A binder for this site on the DUF1854 domain-containing protein from unclassified Limnohabitans faces a mixed chemical problem. The surface combines hydrophobic side chains, charged groups and exposed loop backbone, so covering the oily parts risks burying polar atoms without partners. All structures and binding outcomes here come from computation, and none has been measured.

Target: MTQLMNFQFDQGSSGRWFYVSAEGRQHDNVLAVRSFPVAAPEEGIAIVDVDGKELLWISHLNLLTEALRANILKAMAQREFMPQILKLYGVSGFVAPSTWDIETDRGRTKLLLKGEEDIRRLSGTVLLVTDGHGVQFLIRDLAQMDRHSRKLLDRFL

Starting minibinder: MRRRRGEIYEPEEFRIKDDDDDGDVVVLTARYYEDEDGDKEYFYIVRRADGRSRVLWIIVTKDGEEYVFTKPLR

In silico complex, binder last:
Amino acid sequence: MTQLMNFQFDQGSSGRWFYVSAEGRQHDNVLAVRSFPVAAPEEGIAIVDVDGKELLWISHLNLLTEALRANILKAMAQREFMPQILKLYGVSGFVAPSTWDIETDRGRTKLLLKGEEDIRRLSGTVLLVTDGHGVQFLIRDLAQMDRHSRKLLDRFL
Amino acid sequence: MRRRRGEIYEPEEFRIKDDDDDGDVVVLTARYYEDEDGDKEYFYIVRRADGRSRVLWIIVTKDGEEYVFTKPLR
């Protein structure tokens, strides 16, 4: 038996988010923050005010209605702490240094891979790639990348 | 070794020095996750002396490598 959480989390006309507790208390200018973006991206979501006070702890996204989940995911997308690599279009070579042509959640860009040591596996499917300028990029889930991207990545792993 | 999700802990209150500030910070929220492979994640929300709050994520791999990420809350 799954009991869904009872609260409101919506975007106001200004584009800012507000939270209404089950008791009906409204909090304006709130944020949704993923506590464990690498190890457990669907667990441990905090709704906080701008001063950092925790207003609600969501133990798992599956406790939310579909509409609430969509709103929470939308709000969290603005708070991701590093660019996420969505696709590799190509690489300049398979021996570092190599320039990667990539799509990210913040647009298309080029990543300079100076050495293979700059690719770190943070978990079974999550990679951290540090570029030559110190920018850190996240591959959130290797298994969800398209086949072309995976073929390119596999040459470096 | 069994495969299982890590436990969420409420760590003891403590202070964390911030690279951008010479004063102590107040820890408002602290959470911890460890997966079955030994990879760890720490989540903190801290308030600085100037009243501004930050989120800190600390990732420690099973091999002991540490990655720290921080972002202003607003």

Each mutant is built on the reference, the best design so far, and compared with it. Substitutions are always in the binder, and the starting design is the first reference.

Problem. Binder Arg31, on strand 2, lies against target Phe36 and Trp57 and forms a salt bridge with target Glu54. Binder Thr61 grazes target Leu122. If R31M/T61V were made, would you predict a stronger or weaker binder?

Solution. Much weaker, with no reliable binding pose predicted. Losing the salt bridge is a plausible cause, though the two substitutions cannot be separated.

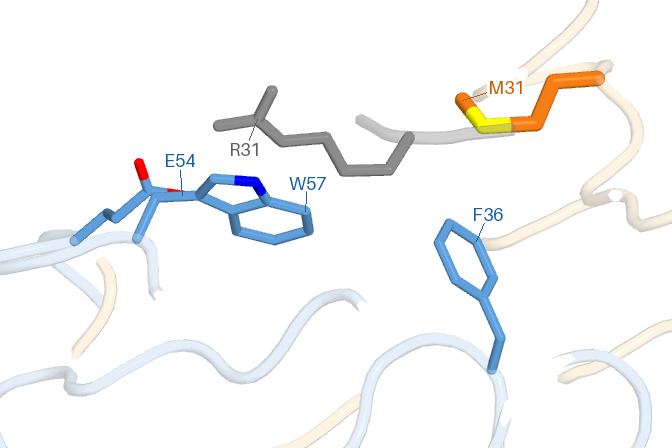
R31M overlaid on the earlier pose, with the old side chain gray, the new one orange, and target Phe36, Glu54 and Trp57 blue. The close-ups each come from a single predicted structure, whose polar contacts are dashed; a bond that most other predictions lack is treated as absent in the text.

Problem. Binder Arg31 pairs with target Glu54, and binder Glu65, on strand 5, with target Arg120. With R31I/E65N, is predicted binding tightened or loosened?

Solution. Greatly loosened, by the look of it, and the modelled placement is uncertain. Neither neutral replacement can form a salt bridge, so either loss could be responsible.

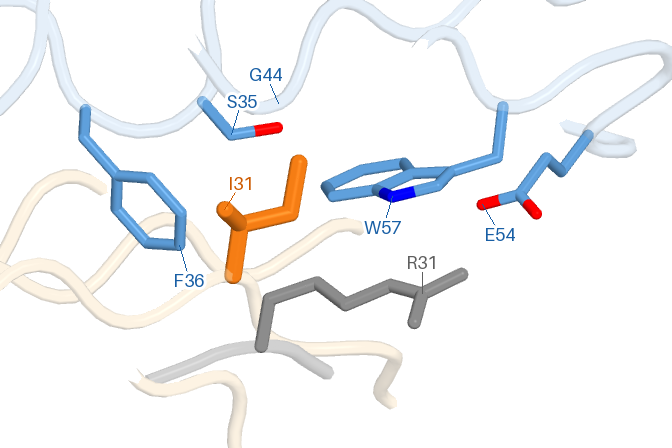
R31I overlaid on the earlier pose, near target Phe36, Glu54 and Trp57.

Problem. Leu73, in the binder's tail, nestles against target Leu31, Val48 and Val50, while its backbone hydrogen-bonds to target Arg79. For predicted binding, is L73H an upgrade or a downgrade?

Solution. A large downgrade, leaving no trustworthy pose. The polar imidazole probably suits this aliphatic patch poorly.

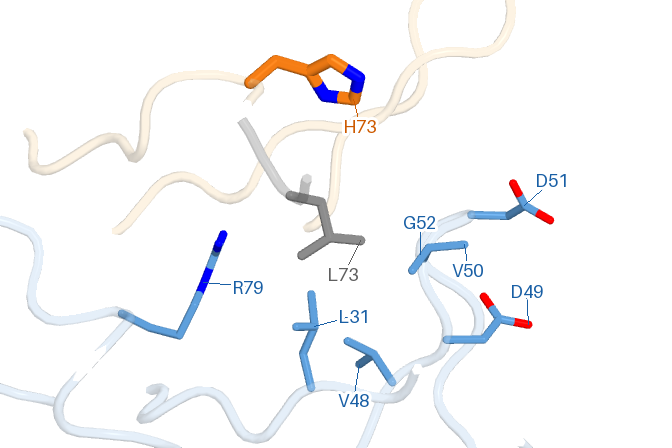
L73H overlaid on the earlier pose, beside target Leu31, Val48 and Val50.

Problem. Binder Arg5, in a loop, forms a salt bridge with target Glu43. Binder Glu41, on strand 3, touches target Phe36, Val38 and Ala39 and hydrogen-bonds to the backbone of the last two. Would you expect R5K/E41I to bind more strongly or more weakly?

Solution. More weakly, in a prediction that settles on no clear pose. Lysine keeps its position's charge, whereas isoleucine's side chain cannot hydrogen-bond, which makes E41I the likelier, though unproven, cause.

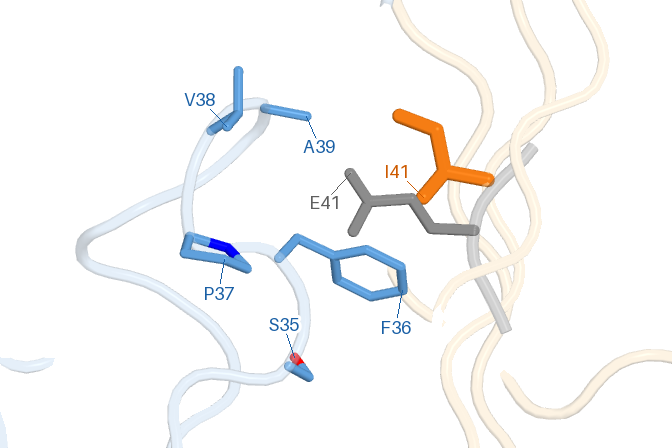
E41I beside target Phe36, Val38 and Ala39.

Problem. The binder's own Trp57, on strand 4, hydrogen-bonds to the backbone of target Arg34 and rests against target Pro37 and Phe81. With W57N, does modelled binding tighten or loosen?

Solution. It tightens in the model, and this mutant becomes the reference. Asn57 bonds to the backbone of target Ser35 and still touches Pro37 and Phe81. Elsewhere, binder Arg47 and Thr61 gain contacts with target Asp51 and Leu122 respectively, while binder Phe69 leaves target Leu128 and Gln136. A compact amide may fit this stretch of backbone better than a bulky indole.

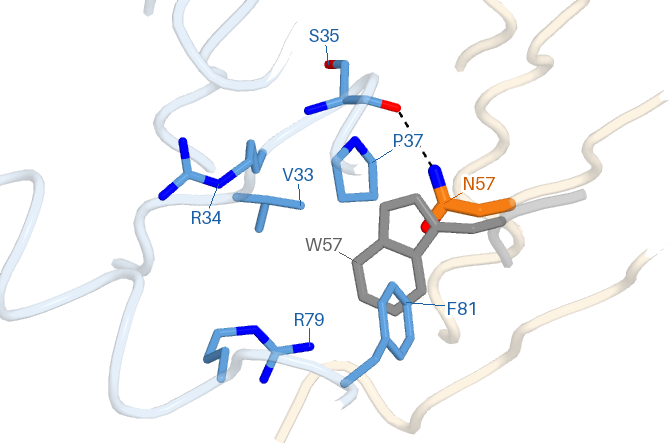
W57N among target Arg34, Ser35, Pro37 and Phe81.

Problem. Binder Glu41 bonds to the backbone of target Val38 and Ala39, next to the ring of target Phe36. Is E41F a predicted upgrade or downgrade for binding?

Solution. A steep downgrade, without a dependable pose. Despite its hydrophobic side chains, this target loop seems to need a partner for its backbone NH groups.

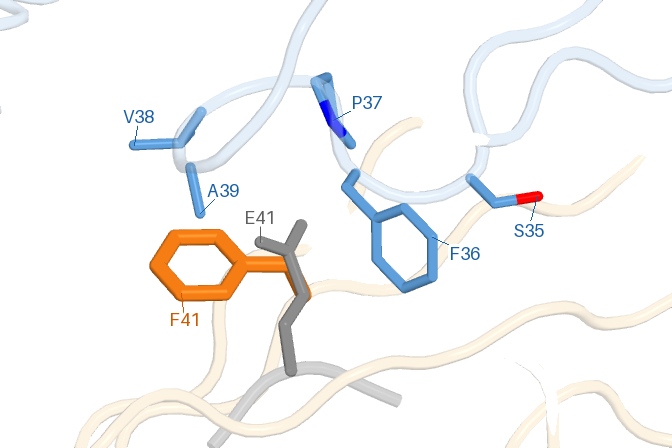
E41F beside target Phe36, Val38 and Ala39.

Problem. Binder Arg31 holds target Glu54, and binder Glu41 holds the target loop backbone. If R31M/E41P were made, would the predicted binder be stronger or weaker?

Solution. Far weaker, and the model cannot place it with confidence. Both polar interactions are presumably lost, and proline may also distort strand 3.

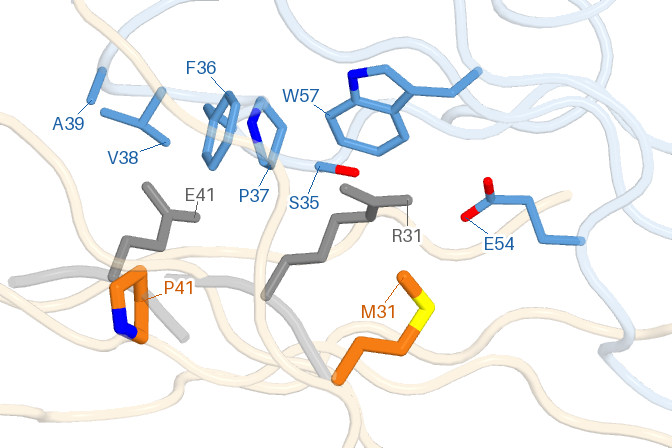
R31M/E41P with target Phe36, Val38, Ala39, Glu54 and Trp57.

Problem. Binder Glu41 both covers and hydrogen-bonds to target Val38 and Ala39. With E41I alone, is computed binding tightened or loosened?

Solution. Sharply loosened, it appears, with no convincing pose computed. This substitution is damaging by itself, probably because hydrophobic bulk cannot replace the carboxylate's hydrogen bonds.

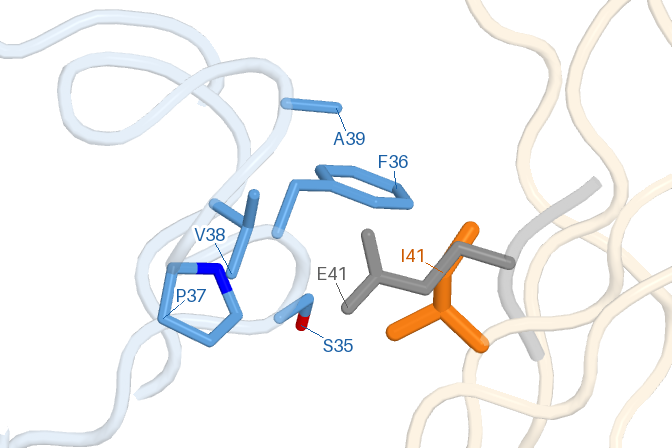
E41I against the target loop from Ser35 to Ala39.

Problem. Binder Arg47, on strand 3, bonds to the backbone of target Asp51. Binder Tyr67, on strand 5, leans on target Arg120 and Leu122 and hydrogen-bonds to the former. For predicted binding, is R47K/Y67F an upgrade or a downgrade?

Solution. An upgrade, and both substitutions join the reference. Lys47 has no lasting target contact, while Phe67 keeps the packing without the hydrogen bond. Binder Phe69 regains target Leu128, and binder Thr61 loses target Leu122. The two hydrogen bonds appear dispensable, but the contacts do not clearly explain the gain.

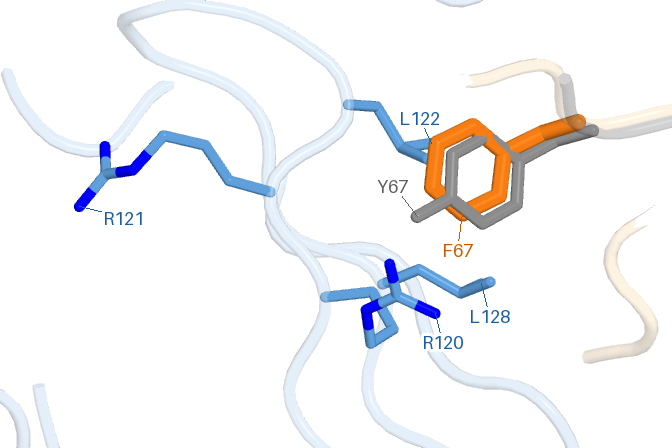
Y67F near target Arg120, Leu122 and Leu128.

Problem. Binder Glu7, on strand 1, has no regular target partner. Binder Lys71, on strand 5, bonds to the backbone of target Arg79, close to that residue's positive charge. If E7K/K71R were made, would you predict stronger or weaker binding?

Solution. Stronger, by prediction, and both are carried forward. Lys7 stays unengaged, while Arg71 bonds to the backbone of target Arg34 and touches target Pro37. Binder Ile8 gains packing against target Phe36, Glu43 and Trp57, though some contacts elsewhere lapse. Relief of charge repulsion may help, but neither substitution is tested alone.

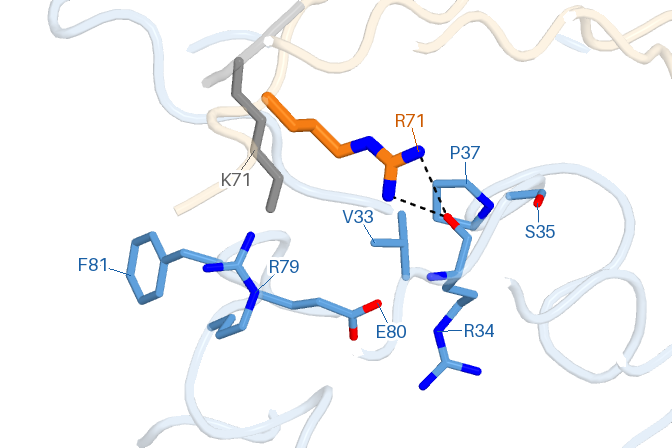
K71R among target Arg34, Pro37 and Arg79.

Problem. Binder Tyr33, on strand 2, covers target Phe36, Ala39 and Ala40. The binder's terminal Arg74 touches target Val50 and bonds to its backbone. With Y33H/R74N, is predicted binding tightened or loosened?

Solution. Loosened, by the look of the model. His33 keeps the same neighbours, Asn74 shifts to target Leu31, and binder Ile8 loses target Glu43. Either the smaller, more polar ring or the altered tail could be the cause.

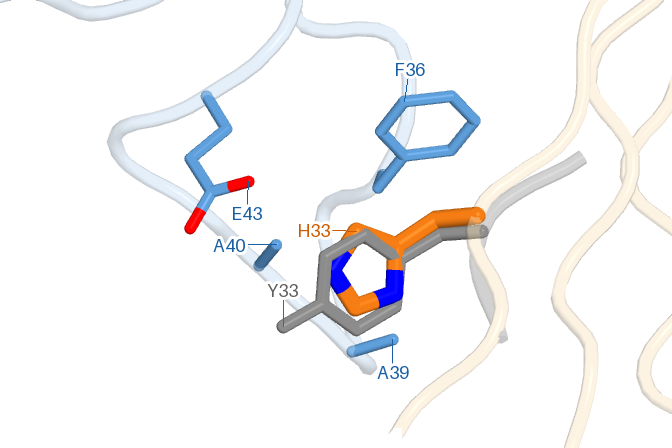
Y33H beside target Phe36, Ala39 and Ala40.

Problem. Binder Arg4, in a loop, brushes target Ser123, and binder Ile8, on strand 1, sits against target Phe36, Glu43 and Trp57. For modelled binding, is R4L/I8T an upgrade or a downgrade?

Solution. A downgrade. Neither new residue keeps a consistent hold on the target. Ile8 has more packing to lose, so its replacement is the stronger suspect.

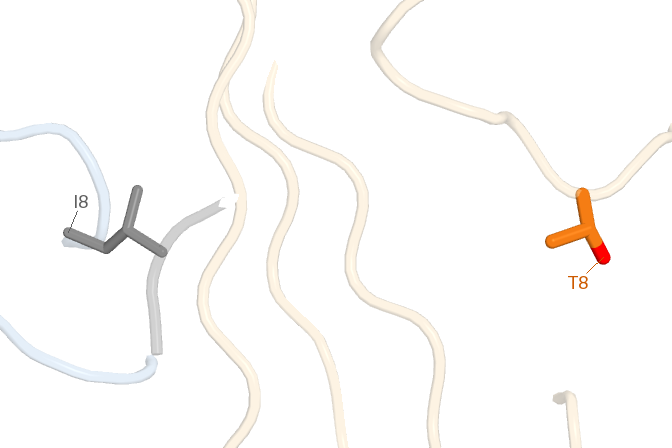
I8T, with the old binder overlaid on the new pose and no target residue near enough to draw.

Problem. Binder Ile8 touches target Glu43 as well as the target's Phe36 and Trp57 rings. If I8K were made, would you expect a stronger or weaker binder?

Solution. Weaker, the model says. Lys8 finds no stable partner, not even target Glu43, suggesting that nonpolar packing is what this position contributes.

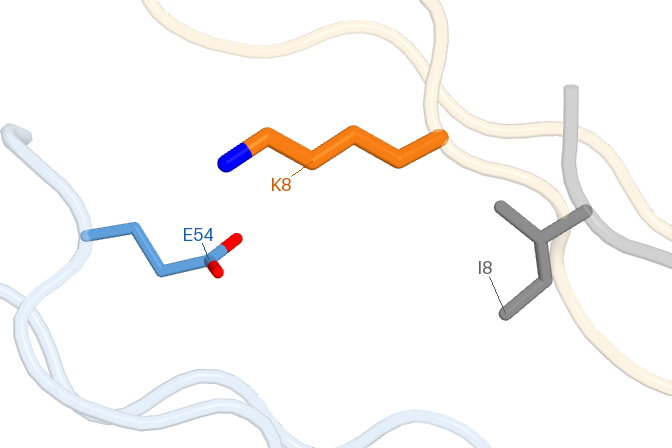
I8K near target Glu54, with the old binder overlaid on the new pose.

Problem. Binder Tyr33 lies over target Phe36, Ala39 and Ala40, while Pro72, in the binder's tail, skims target Arg79. Does Y33H/P72S tighten or loosen predicted binding?

Solution. It loosens it in the model, although both positions keep their contacts, which therefore offer no explanation. A second setback involving histidine casts suspicion on it, but serine could also make the tail floppier.

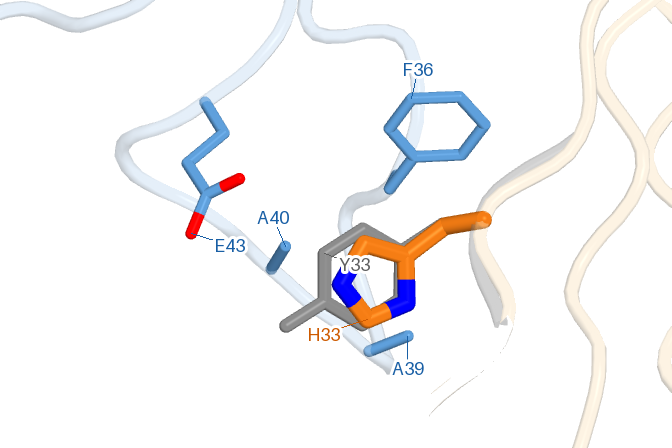
Y33H with target Phe36, Ala39, Ala40 and Glu43.

Problem. Binder Glu41 meets target Phe36 and bonds to the backbone of target Val38 and Ala39. For computed binding, is E41Y an upgrade or a downgrade?

Solution. A large downgrade. Tyr41 touches the same residues but makes neither hydrogen bond. Binder Arg71 also loses its bond to target Arg34 and nears the like-charged Arg79, while binder Phe69 leaves target Pro37 and Val38. Packing alone seems insufficient at binder position 41.

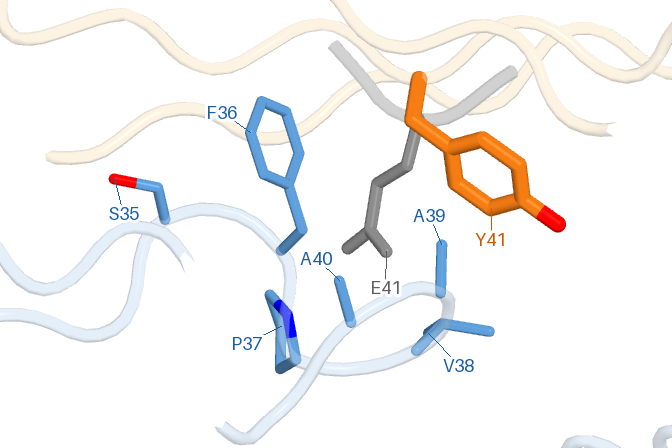
E41Y beside target Phe36, Val38 and Ala39.

Problem. The ring of binder Tyr33 spans target Phe36, Ala39 and Ala40. Would you predict Y33M to give a stronger or weaker binder?

Solution. Much weaker, as modelled. Met33 reaches target Phe36 and Ala40 but misses Ala39, and binder Ile8, Phe43 and Phe69 each lose some packing. Gains elsewhere, including a salt bridge from binder Lys47 to target Asp51, do not compensate. The broad ring probably helps seat the surrounding interface.

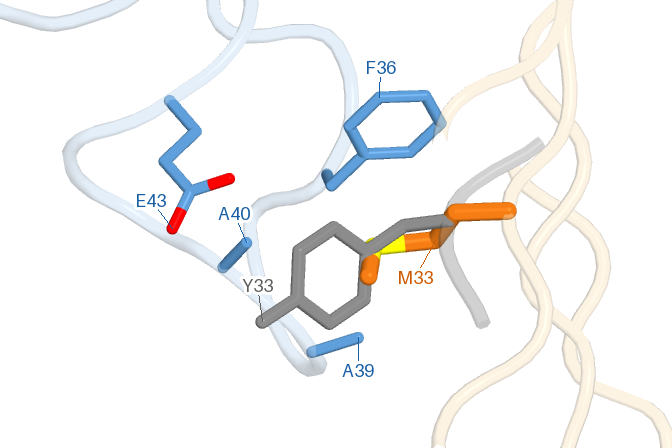
Y33M beside target Phe36, Ala39 and Ala40.

Problem. Binder Asn57 bonds to the backbone of target Ser35, and binder Phe69, on strand 5, lies among target Pro37, Val38, Met82 and Gln136. With N57A/F69N, is predicted binding tightened or loosened?

Solution. Greatly loosened, on this prediction. Ala57 falls out of contact, and Asn69 offers only a hydrogen bond to target Gln136. Binder Arg71 loses target Pro37, though binder Leu73 gains target Val48. The missing backbone bond and the lost aromatic packing may both contribute.

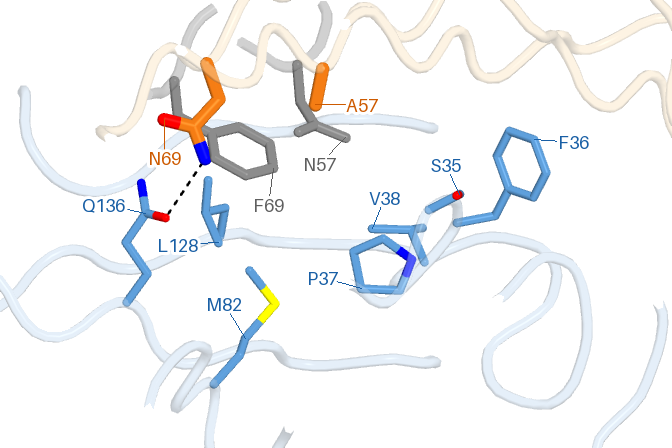
N57A/F69N among target Ser35, Pro37, Val38, Met82 and Gln136.

Problem. Binder Arg74 rests on target Val50 and bonds to its backbone. For predicted binding, is R74Q an upgrade or a downgrade?

Solution. Neither; it is a sideways move, and the reference stands. Gln74 only grazes target Leu31 and Arg79, so the arginine's contacts seem to be worth little, perhaps because chain ends are mobile.

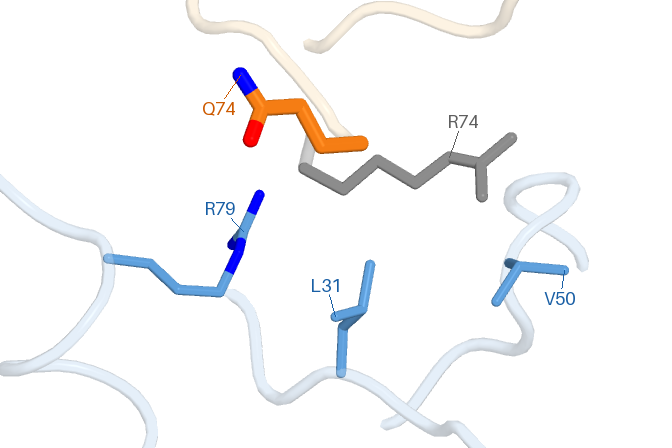
R74Q near target Leu31, Val50 and Arg79.

Problem. Binder Tyr33 faces target Phe36, Ala39 and Ala40. If Y33D were made, would you expect stronger or weaker binding?

Solution. Far weaker binding is predicted, with no credible pose. Aspartate probably leaves this nonpolar patch uncovered while placing a charge beside it.

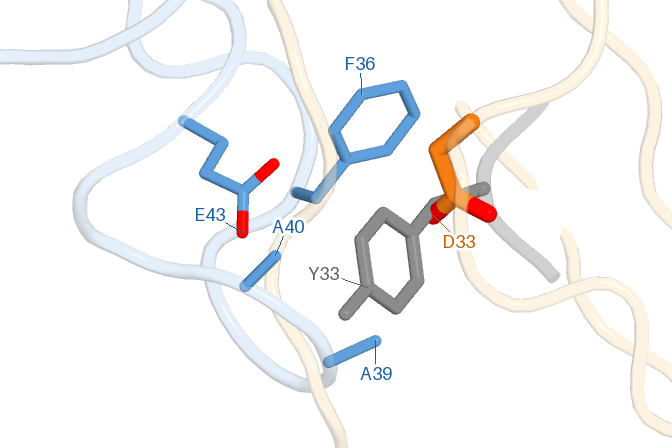
Y33D overlaid on the earlier pose, beside target Phe36, Ala39 and Ala40.

The best design overall carries E7K/R47K/W57N/Y67F/K71R. It is predicted to bind far better than the start, through a confidently modelled interface.

Final design: MRRRRGKIYEPEEFRIKDDDDDGDVVVLTARYYEDEDGDKEYFYIVKRADGRSRVLNIIVTKDGEEFVFTRPLR

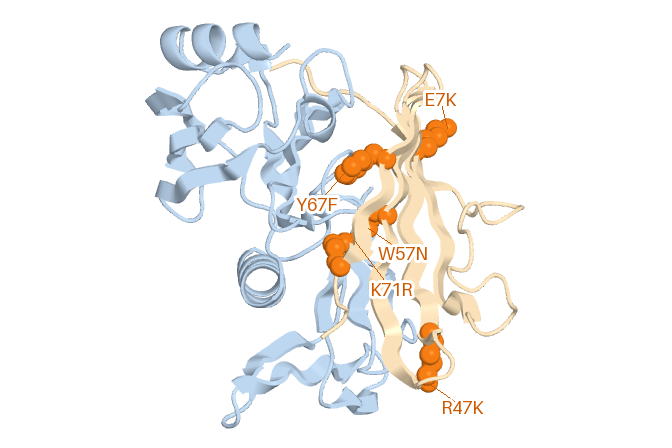
The final complex, with the target pale blue, the binder pale orange and the side chains that differ from the start as orange spheres.

The predictions favor a binder that satisfies both the backbone and the side chains of the target stretch from Arg34 to Ala40. For that backbone, they favor binder Glu41, the small amide of Asn57 and, less certainly, Arg71. For the nonpolar surface on and around it, they favor binder Tyr33, an aliphatic Ile8 and probably an aromatic Phe69. Farther out, binder Leu73 suits the patch at target Leu31, binder Phe67 lies against target Arg120, and binder Arg31 appears valuable opposite target Glu54, although these last two positions are never changed alone.

The predictions disfavor exchanging binder Glu41 for a hydrophobic or aromatic residue, shrinking Tyr33, or putting polar side chains at binder positions 8 and 73. A new salt bridge elsewhere does not necessarily make up for lost packing on the target's central loop.